# Exploring a nanobody's interface with an SCP2 domain

The surface this nanobody covers is a largely helical, methionine-rich patch, bordered by loops and a short stretch of strand. It belongs to an SCP2 sterol-binding domain-containing protein from Chloroflexota.

Target sequence: MSELVEIFEKIVGRFDASKMAGLNATVQFDLGTGNQHHLIIANGTMKHGQGMAEKADATLTMASEDFVALTKGQLNPMNAFMSGKIKVAGDMGLVMKLQSLLTG

Starting nanobody: QVQLVESGGGLVQAGGSLRLSCAASGFTSDNYILFWYRQAPGKEREWVAAILSSSGARRYADSVKGRFTISRDNAKNTVYLQMNSLKPEDTAVYYCNVLELTPSGRYEAYWGQGTQVTVSA

Modelled complex:
Amino acid sequence: MSELVEIFEKIVGRFDASKMAGLNATVQFDLGTGNQHHLIIANGTMKHGQGMAEKADATLTMASEDFVALTKGQLNPMNAFMSGKIKVAGDMGLVMKLQSLLTG
Amino acid sequence: QVQLVESGGGLVQAGGSLRLSCAASGFTSDNYILFWYRQAPGKEREWVAAILSSSGARRYADSVKGRFTISRDNAKNTVYLQMNSLKPEDTAVYYCNVLELTPSGRYEAYWGQGTQVTVSA
């Protein structure tokens, strides 16, 4: 099992519907060649899928090593965005809400 | 809480300039990013410029790099977007947005109401 798959499964396991009530969204993660993952949030649940989603409300693009560092708390997300390590298309606020789940 | 009011939009000919202002107040921390976003008719909202509160570091989308400048006047609690060499494709509603890291460790987003920029050919 890849480290990335383990990370996304942990994120799904941490999801708390009461903190994100009413959220319906899909976030695409593009972490390098062969490392596409997405999270679907709907009806109080979160699901992880590999590959490209049919549509996404936001797309986060970054090197897989930097993403792993982010999830370990070794990379400050605001500084990473400002330095170009994190590229986001679409809803930045949605991506940042999920960042809390990534690290915690 | 955080309150954002944009101003400075208008009609301008291609090649012209405008300066947008975002008056911002009500921050609970010094940990935020202030963005300028835009939304053209029929398109999704996209960020174009950002400034980090703590360091003053700035970032621009490729489509505006070299033409737009974000700056901050701390004495007035105002962030500016200087838009030069405007093109018809810059026509959009421009929004000020703050993404704040609260003391509890959560990110909160706040939006202004928007200001229209129209660039005629």
């Amino acid at each position: 099992m890849s480290e990335l798959v383990e990370i996304f499964e942990k994120i799904v396991g941490r999801f708390d519907a009461s903190k994100m009530a009413g959220l319906n969204a899909t976030v695409q993660f593009d972490l390098g060649t062969g490392n596409q993952h997405h999270l679907i949030i709907a009806n109080g649940t979160m699901k992880h899928g590999q590959g490209m989603a049919e549509k996404a409300d936001a797309t986060l693009t970054m090197a897989s090593e930097d993403f792993v560092a982010l999830t370990k708390g070794q990379l400050n997300p605001m500084n990473a965005f400002m330095s170009g390590k994190i590229k986001v298309a679409g809803d930045m606020g949605l991506v940042m809400k999920l960042q809390s789940l990534l690290t915690g | 809480q955080v309150q954002l009011v944009e101003s400075g939009g208008g009609l301008v000919q291609a090649g012209g300039s405008l300066r947008l202002s975002c008056a911002a107040s009500g921050f609970t921390s010094d940990n935020y990013i202030l963005f300028w976003y835009r939304q053209a008719p029929g398109k999704e909202r996209e960020w174009v410029a950002a400034i980090l509160s703590s360091s003053g570091a700035r970032r621009y989308a490729d489509s505006v790099k070299g033409r737009f400048t974000i700056s901050r006047d701390n004495a007035k609690n105002t962030v500016y977007l200087q838009m030069n060499s405007l093109k018809p494709e810059d026509t959009a509603v421009y929004y000020c947005n703050v993404l704040e890291l609260t003391p509890s460790g959560r990110y909160e987003a706040y939006w202004g109401q928007g200001t229209q920029v129209t660039v005629s050919a």

All structures and binding effects here are computed and await experimental testing. Each step makes three substitutions in the running best, initially the starting nanobody. Numbering is sequential along each chain, and residues are the nanobody's unless assigned to the target.

## Valine in place of Ile33, leucine in place of Ile51 and Tyr107

Ile33 in CDR1 rests against target Met78 and Met82, Ile51 in CDR2 grazes Met82, and Tyr107 in CDR3 covers target Pro77, Met78 and Met96. Is this variant likely to gain or lose affinity?

It is predicted to lose a great deal, and no reliable pose emerges. Smaller side chains at 33 and 107 may leave the methionines poorly covered.

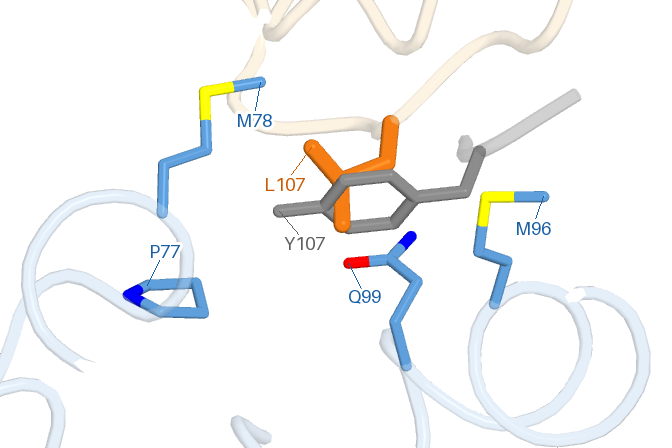
Leucine (orange) in place of Tyr107 (gray), with target Pro77, Met78 and Met96 (blue). In every panel, a dashed line is a polar contact in that particular model; the description keeps to bonds found in a majority of the models.

## Tyrosine in place of Phe35, histidine in place of Arg59, threonine in place of Tyr107

Phe35 in CDR1 contacts target Phe81 and Met92. Arg59 in CDR2 hydrogen-bonds to the target backbone at Phe81 and Ile86, and Tyr107 again gives up its ring. What happens to binding strength?

Predicted strength falls sharply, with no convincing pose. Histidine may be too short for arginine's bonds.

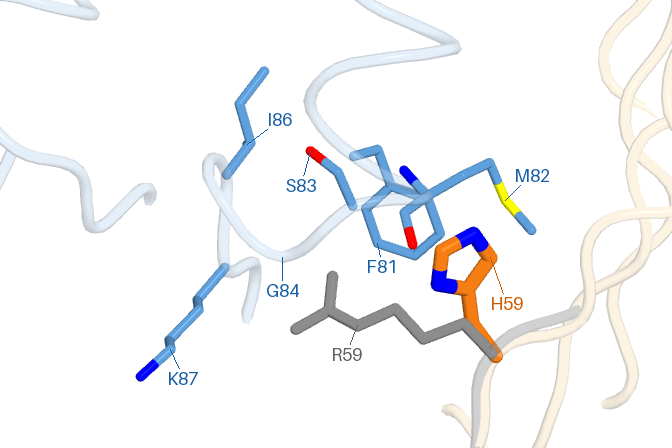
Histidine in place of Arg59, overlaid on the earlier pose near target Phe81 and Ile86.

## Isoleucine in place of Tyr32, lysine in place of Arg59, methionine in place of Leu99

Tyr32 in CDR1 skims target Met78, Arg59 holds the target backbone, and Leu99 in CDR3 meets target Met96. What is the verdict?

Detrimental, by prediction. Lys59 keeps the bond to target Phe81 but not Ile86, perhaps because one amine cannot span both as arginine's forked tip does. The other two positions keep their partners.

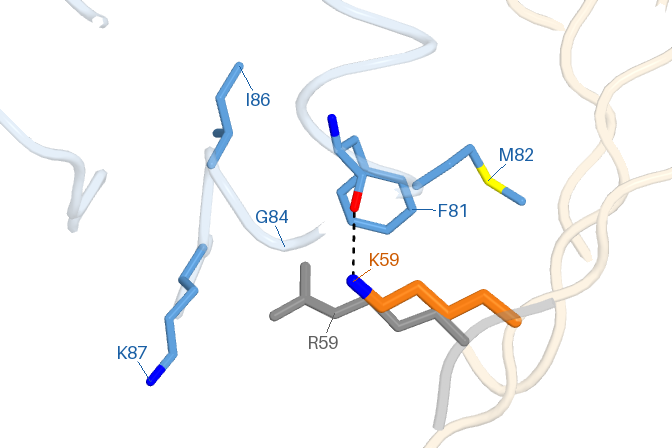
Lysine in place of Arg59, with target Phe81, Met82 and Ile86.

## Tyrosine in place of Asn31, leucine in place of Ala50, histidine in place of Leu99

Asn31 in CDR1 brushes target Met78, Ala50 in CDR2 sits against target Met82, and Leu99 against target Met96. Which way does binding move?

Far downward in the prediction, leaving the pose uncertain. Leucine may crowd position 50, and polar histidine may suit methionine poorly.

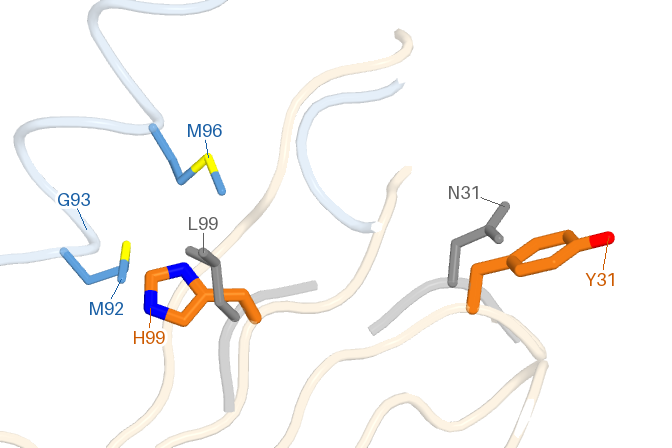
Histidine in place of Leu99 and tyrosine in place of Asn31, overlaid on the earlier pose with target Met92 and Met96.

## Isoleucine in place of Phe35 and Ala50, leucine in place of Ile51

Phe35 touches target Phe81 and Met92, while Ala50 and, faintly, Ile51 touch target Met82. Is affinity likely to rise or fall?

It is expected to fall. Ile35 keeps only target Met92, Ile50 switches to target Phe81, and Leu51 has no lasting contact. Losing the contact between aromatic rings may contribute.

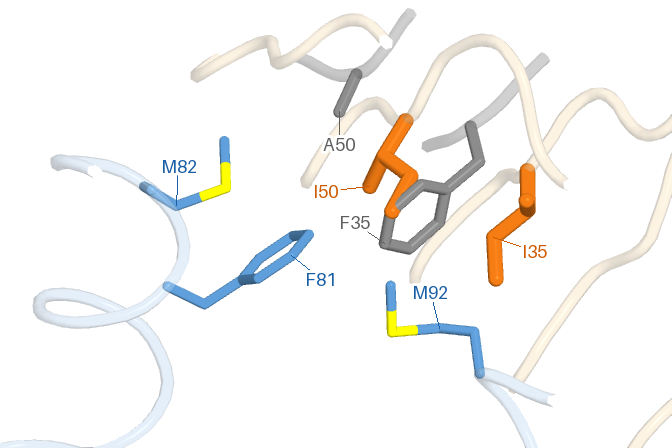
Isoleucine in place of Phe35 and Ala50, with target Phe81, Met82 and Met92.

## Leucine in place of Ile33, phenylalanine in place of Leu52 and Ala57

Ile33 and CDR2's Leu52 share target Met78 and Met82; Ala57, also in CDR2, just reaches the latter. How is binding strength affected?

Computed strength drops steeply, without a dependable pose. Two added rings may overcrowd CDR2.

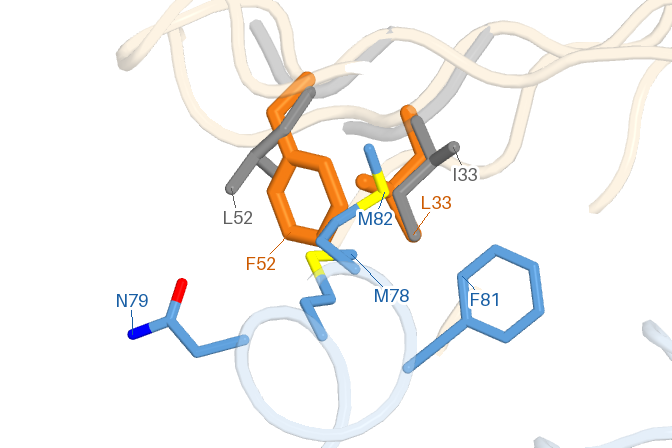
Phenylalanine in place of Leu52 and leucine in place of Ile33, overlaid on the earlier pose near target Met78 and Met82.

## Aspartate in place of Ile51, glutamine in place of Arg59, tryptophan in place of Leu99

Ile51 hardly meets the target, whereas Arg59 bonds to its backbone and Leu99 contacts its Met96. How does this trio fare?

It is predicted to be very detrimental, and no pose is trustworthy. Aspartate may disturb the nanobody's core, while glutamine lacks arginine's reach and tryptophan adds bulk.

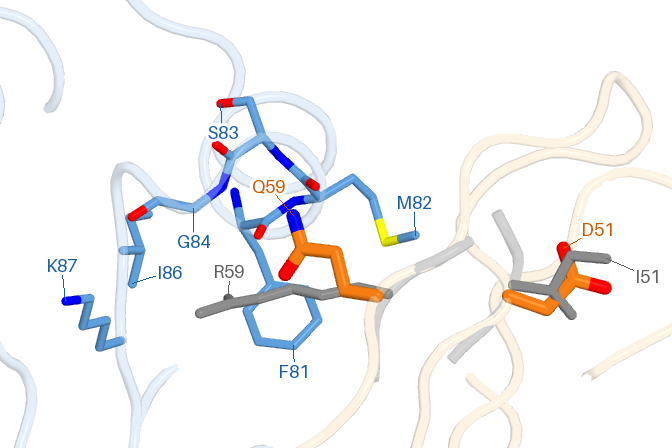
Glutamine in place of Arg59 and aspartate in place of Ile51, overlaid on the earlier pose near target Phe81, Met82 and Ile86.

## Tyrosine in place of Ile33, glutamate in place of Leu52, isoleucine in place of Leu99

Together, the outgoing residues cover target Met78, Met82 and Met96. Where does this push binding?

Steeply downward, as modelled, with the pose unresolved. A large ring and a charge may fit this greasy patch badly.

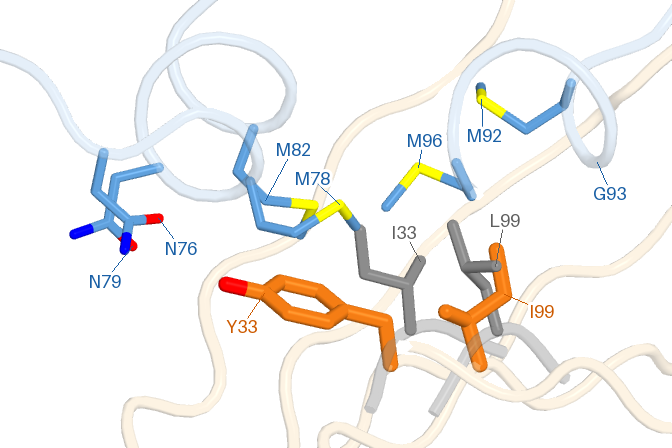
Tyrosine in place of Ile33 and isoleucine in place of Leu99, with target Met78, Met82 and Met96.

## Arginine in place of Tyr32, leucine in place of Ile33, aspartate in place of Ala109

Tyr32 grazes target Met78, Ile33 lies against target Met78 and Met82, and Ala109 in CDR3 has no stable partner. Is affinity gained or lost?

A gain is predicted, and all three substitutions enter the running best. Leu33 adds target Phe81, and Asp109 forms a salt bridge with target Lys97, despite the nearby negative charge of target Asp91. Arg32 stays peripheral. Both new contacts plausibly help, though neither is tested alone.

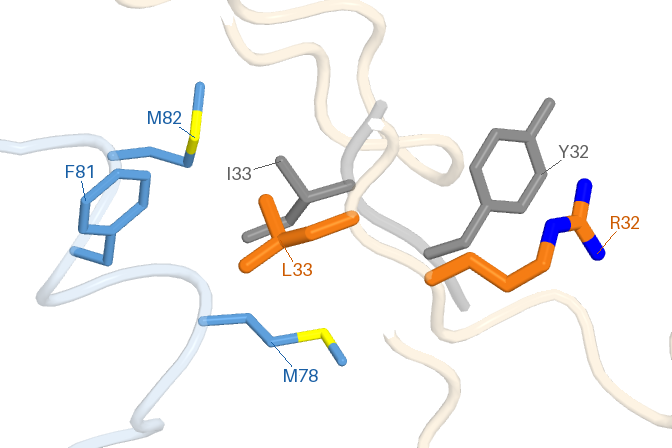
Leucine in place of Ile33 and arginine in place of Tyr32, with target Met78, Phe81 and Met82.

## Valine in place of Arg32, isoleucine in place of Leu33 and Leu52

Arg32 skims target Met78. Both leucines contact target Met78 and Met82, and Leu33 also reaches Phe81. What is the impact on binding strength?

A large computed decrease. Val32 loses touch, Ile52 keeps its partners, and Ile33 trades target Phe81 and Met82 for Met96. Phe35 and Ala50 also leave target Phe81, suggesting that branching near the backbone upsets the packing here.

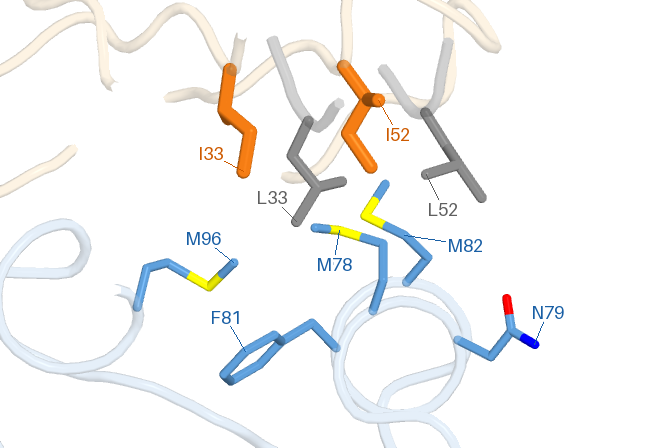
Isoleucine in place of Leu33 and Leu52, with target Met78, Phe81, Met82 and Met96.

## Threonine in place of Leu52, leucine in place of Arg59, tyrosine in place of Glu108

Leu52 covers two target methionines, Arg59 supplies backbone bonds, and Glu108 in CDR3 brushes target Lys97. Beneficial or detrimental?

Detrimental in the model, and the pose changes. Leu59 meets target Phe81 and Met96, Thr52 only grazes the latter, and Tyr108 finds no steady partner. Leucine's side chain cannot hydrogen-bond, which may remove an anchor.

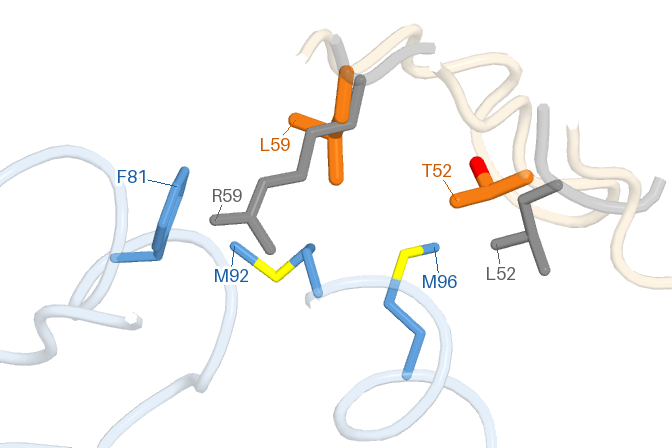
Leucine in place of Arg59 and threonine in place of Leu52, with the old binder overlaid on the new pose near target Phe81 and Met96.

## Isoleucine in place of Leu33, tyrosine in place of Phe35 and Asp109

Leu33 and Phe35 share target Phe81, while Asp109 pairs with target Lys97. In which direction does binding go?

Far downward, by prediction. Ile33 keeps leucine's contacts, Tyr35 shifts from target Met92 to Met96, and Tyr109 leans on target Met96 and Lys97. The likely costs are the lost salt bridge and framework Trp47's lost bond to the target's Val88 backbone.

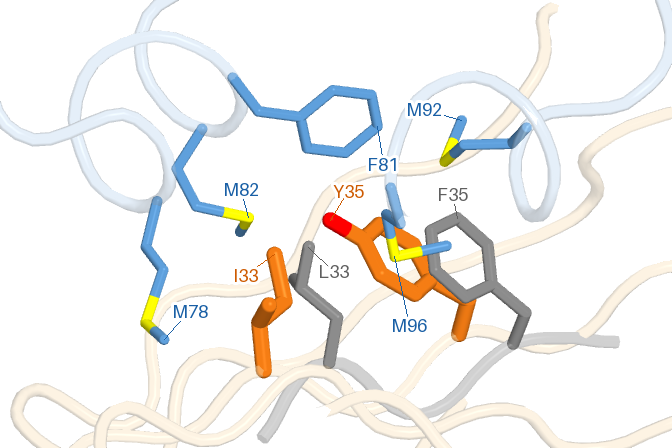
Isoleucine in place of Leu33 and tyrosine in place of Phe35, with target Phe81, Met92 and Met96.

## Leucine in place of Ile51, isoleucine in place of Ala57, glutamine in place of Tyr107

Ile51 and Ala57 lightly touch target Met82, and Tyr107 now spans target Met78, Met96 and Ser100. Should affinity grow or shrink?

It is expected to shrink greatly, and no credible pose appears. Glutamine probably cannot replace the ring's broad surface.

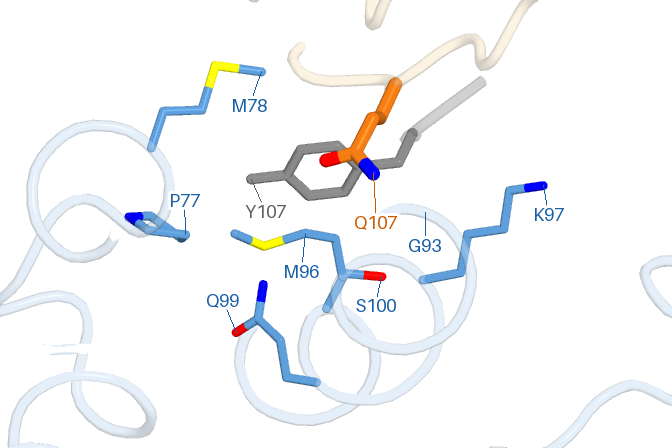
Glutamine in place of Tyr107, overlaid on the earlier pose near target Met78, Met96 and Ser100.

## Valine in place of Arg32, glutamine in place of Leu52, serine in place of Arg106

Arg32 brushes target Met78, Leu52 rests on target Met78 and Met82, and Arg106 in CDR3 has no persistent contact. How does binding strength respond?

Predicted strength increases, making this the running best. Gln52 gives up target Met78 but keeps Met82 and hydrogen-bonds to Asn79. Val32 and Ser106 add no contacts, so that bond is a plausible, unproven explanation.

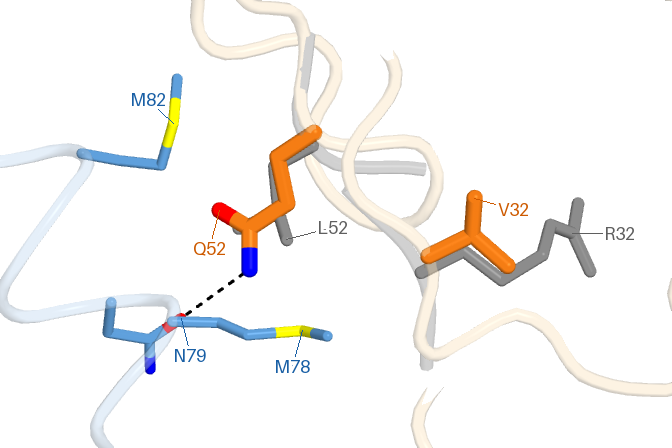
Glutamine in place of Leu52 and valine in place of Arg32, with target Met78, Asn79 and Met82.

## Tryptophan in place of Asn31, valine in place of Glu100, leucine in place of Asp109

Asn31 and CDR3's Glu100 skim target Met78, and Asp109 bridges to target Lys97. What is the verdict here?

Strongly detrimental, as computed. Trp31 and Val100 make no steady contact, Leu109 meets target Gly93, and Leu33 loses target Phe81. The missing salt bridge probably matters.

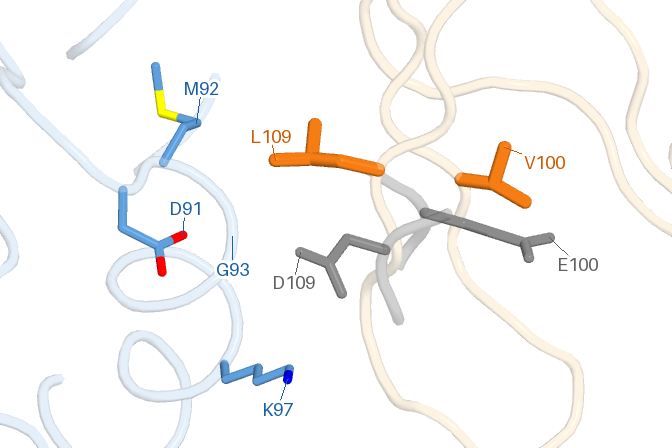
Leucine in place of Asp109 and valine in place of Glu100, with target Asp91, Gly93 and Lys97.

## Glutamate in place of Asn31, isoleucine in place of Val32, tyrosine in place of Phe35

Asn31 and Val32 graze target Met78, while Phe35 contacts target Phe81 and Met92. Does binding move up or down?

Far down, in the prediction. Glu31 and Ile32 remain marginal and Tyr35 keeps both partners, so the contacts do not explain the drop.

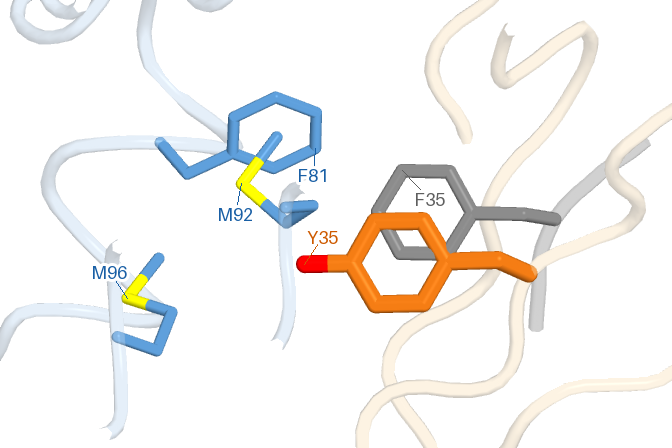
Tyrosine in place of Phe35, with target Phe81, Met92 and Met96.

## What this target wants from a binder

The best design overall carries Val32, Leu33, Gln52, Ser106 and Asp109. It is predicted to bind far better than the start, with moderate confidence in its interface.

Final sequence: QVQLVESGGGLVQAGGSLRLSCAASGFTSDNVLLFWYRQAPGKEREWVAAIQSSSGARRYADSVKGRFTISRDNAKNTVYLQMNSLKPEDTAVYYCNVLELTPSGSYEDYWGQGTQVTVSA

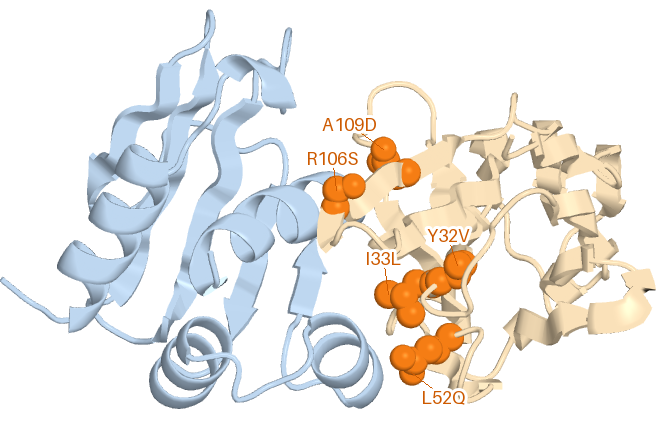
The final complex, with the target pale blue, the nanobody pale orange and substituted side chains as orange spheres.

The predictions favor closely fitted hydrophobic cover for the target's Phe81 and methionines: leucines at 33 and 99, a small alanine at 50, and aromatic Phe35, Trp47 and Tyr107. Around that core they favor polar anchors. Arg59 and framework Tyr37 and Trp47 bond to the target backbone, Gln52 offers an amide to target Asn79, and Asp109 offers a negative charge to target Lys97.

They disfavor variants that replace Arg59, Leu99, Tyr107 or Asp109, put tyrosine at 35, enlarge Ala50, or add rings at 33 or 52. Because the substitutions always come in threes, each of these preferences remains an inference.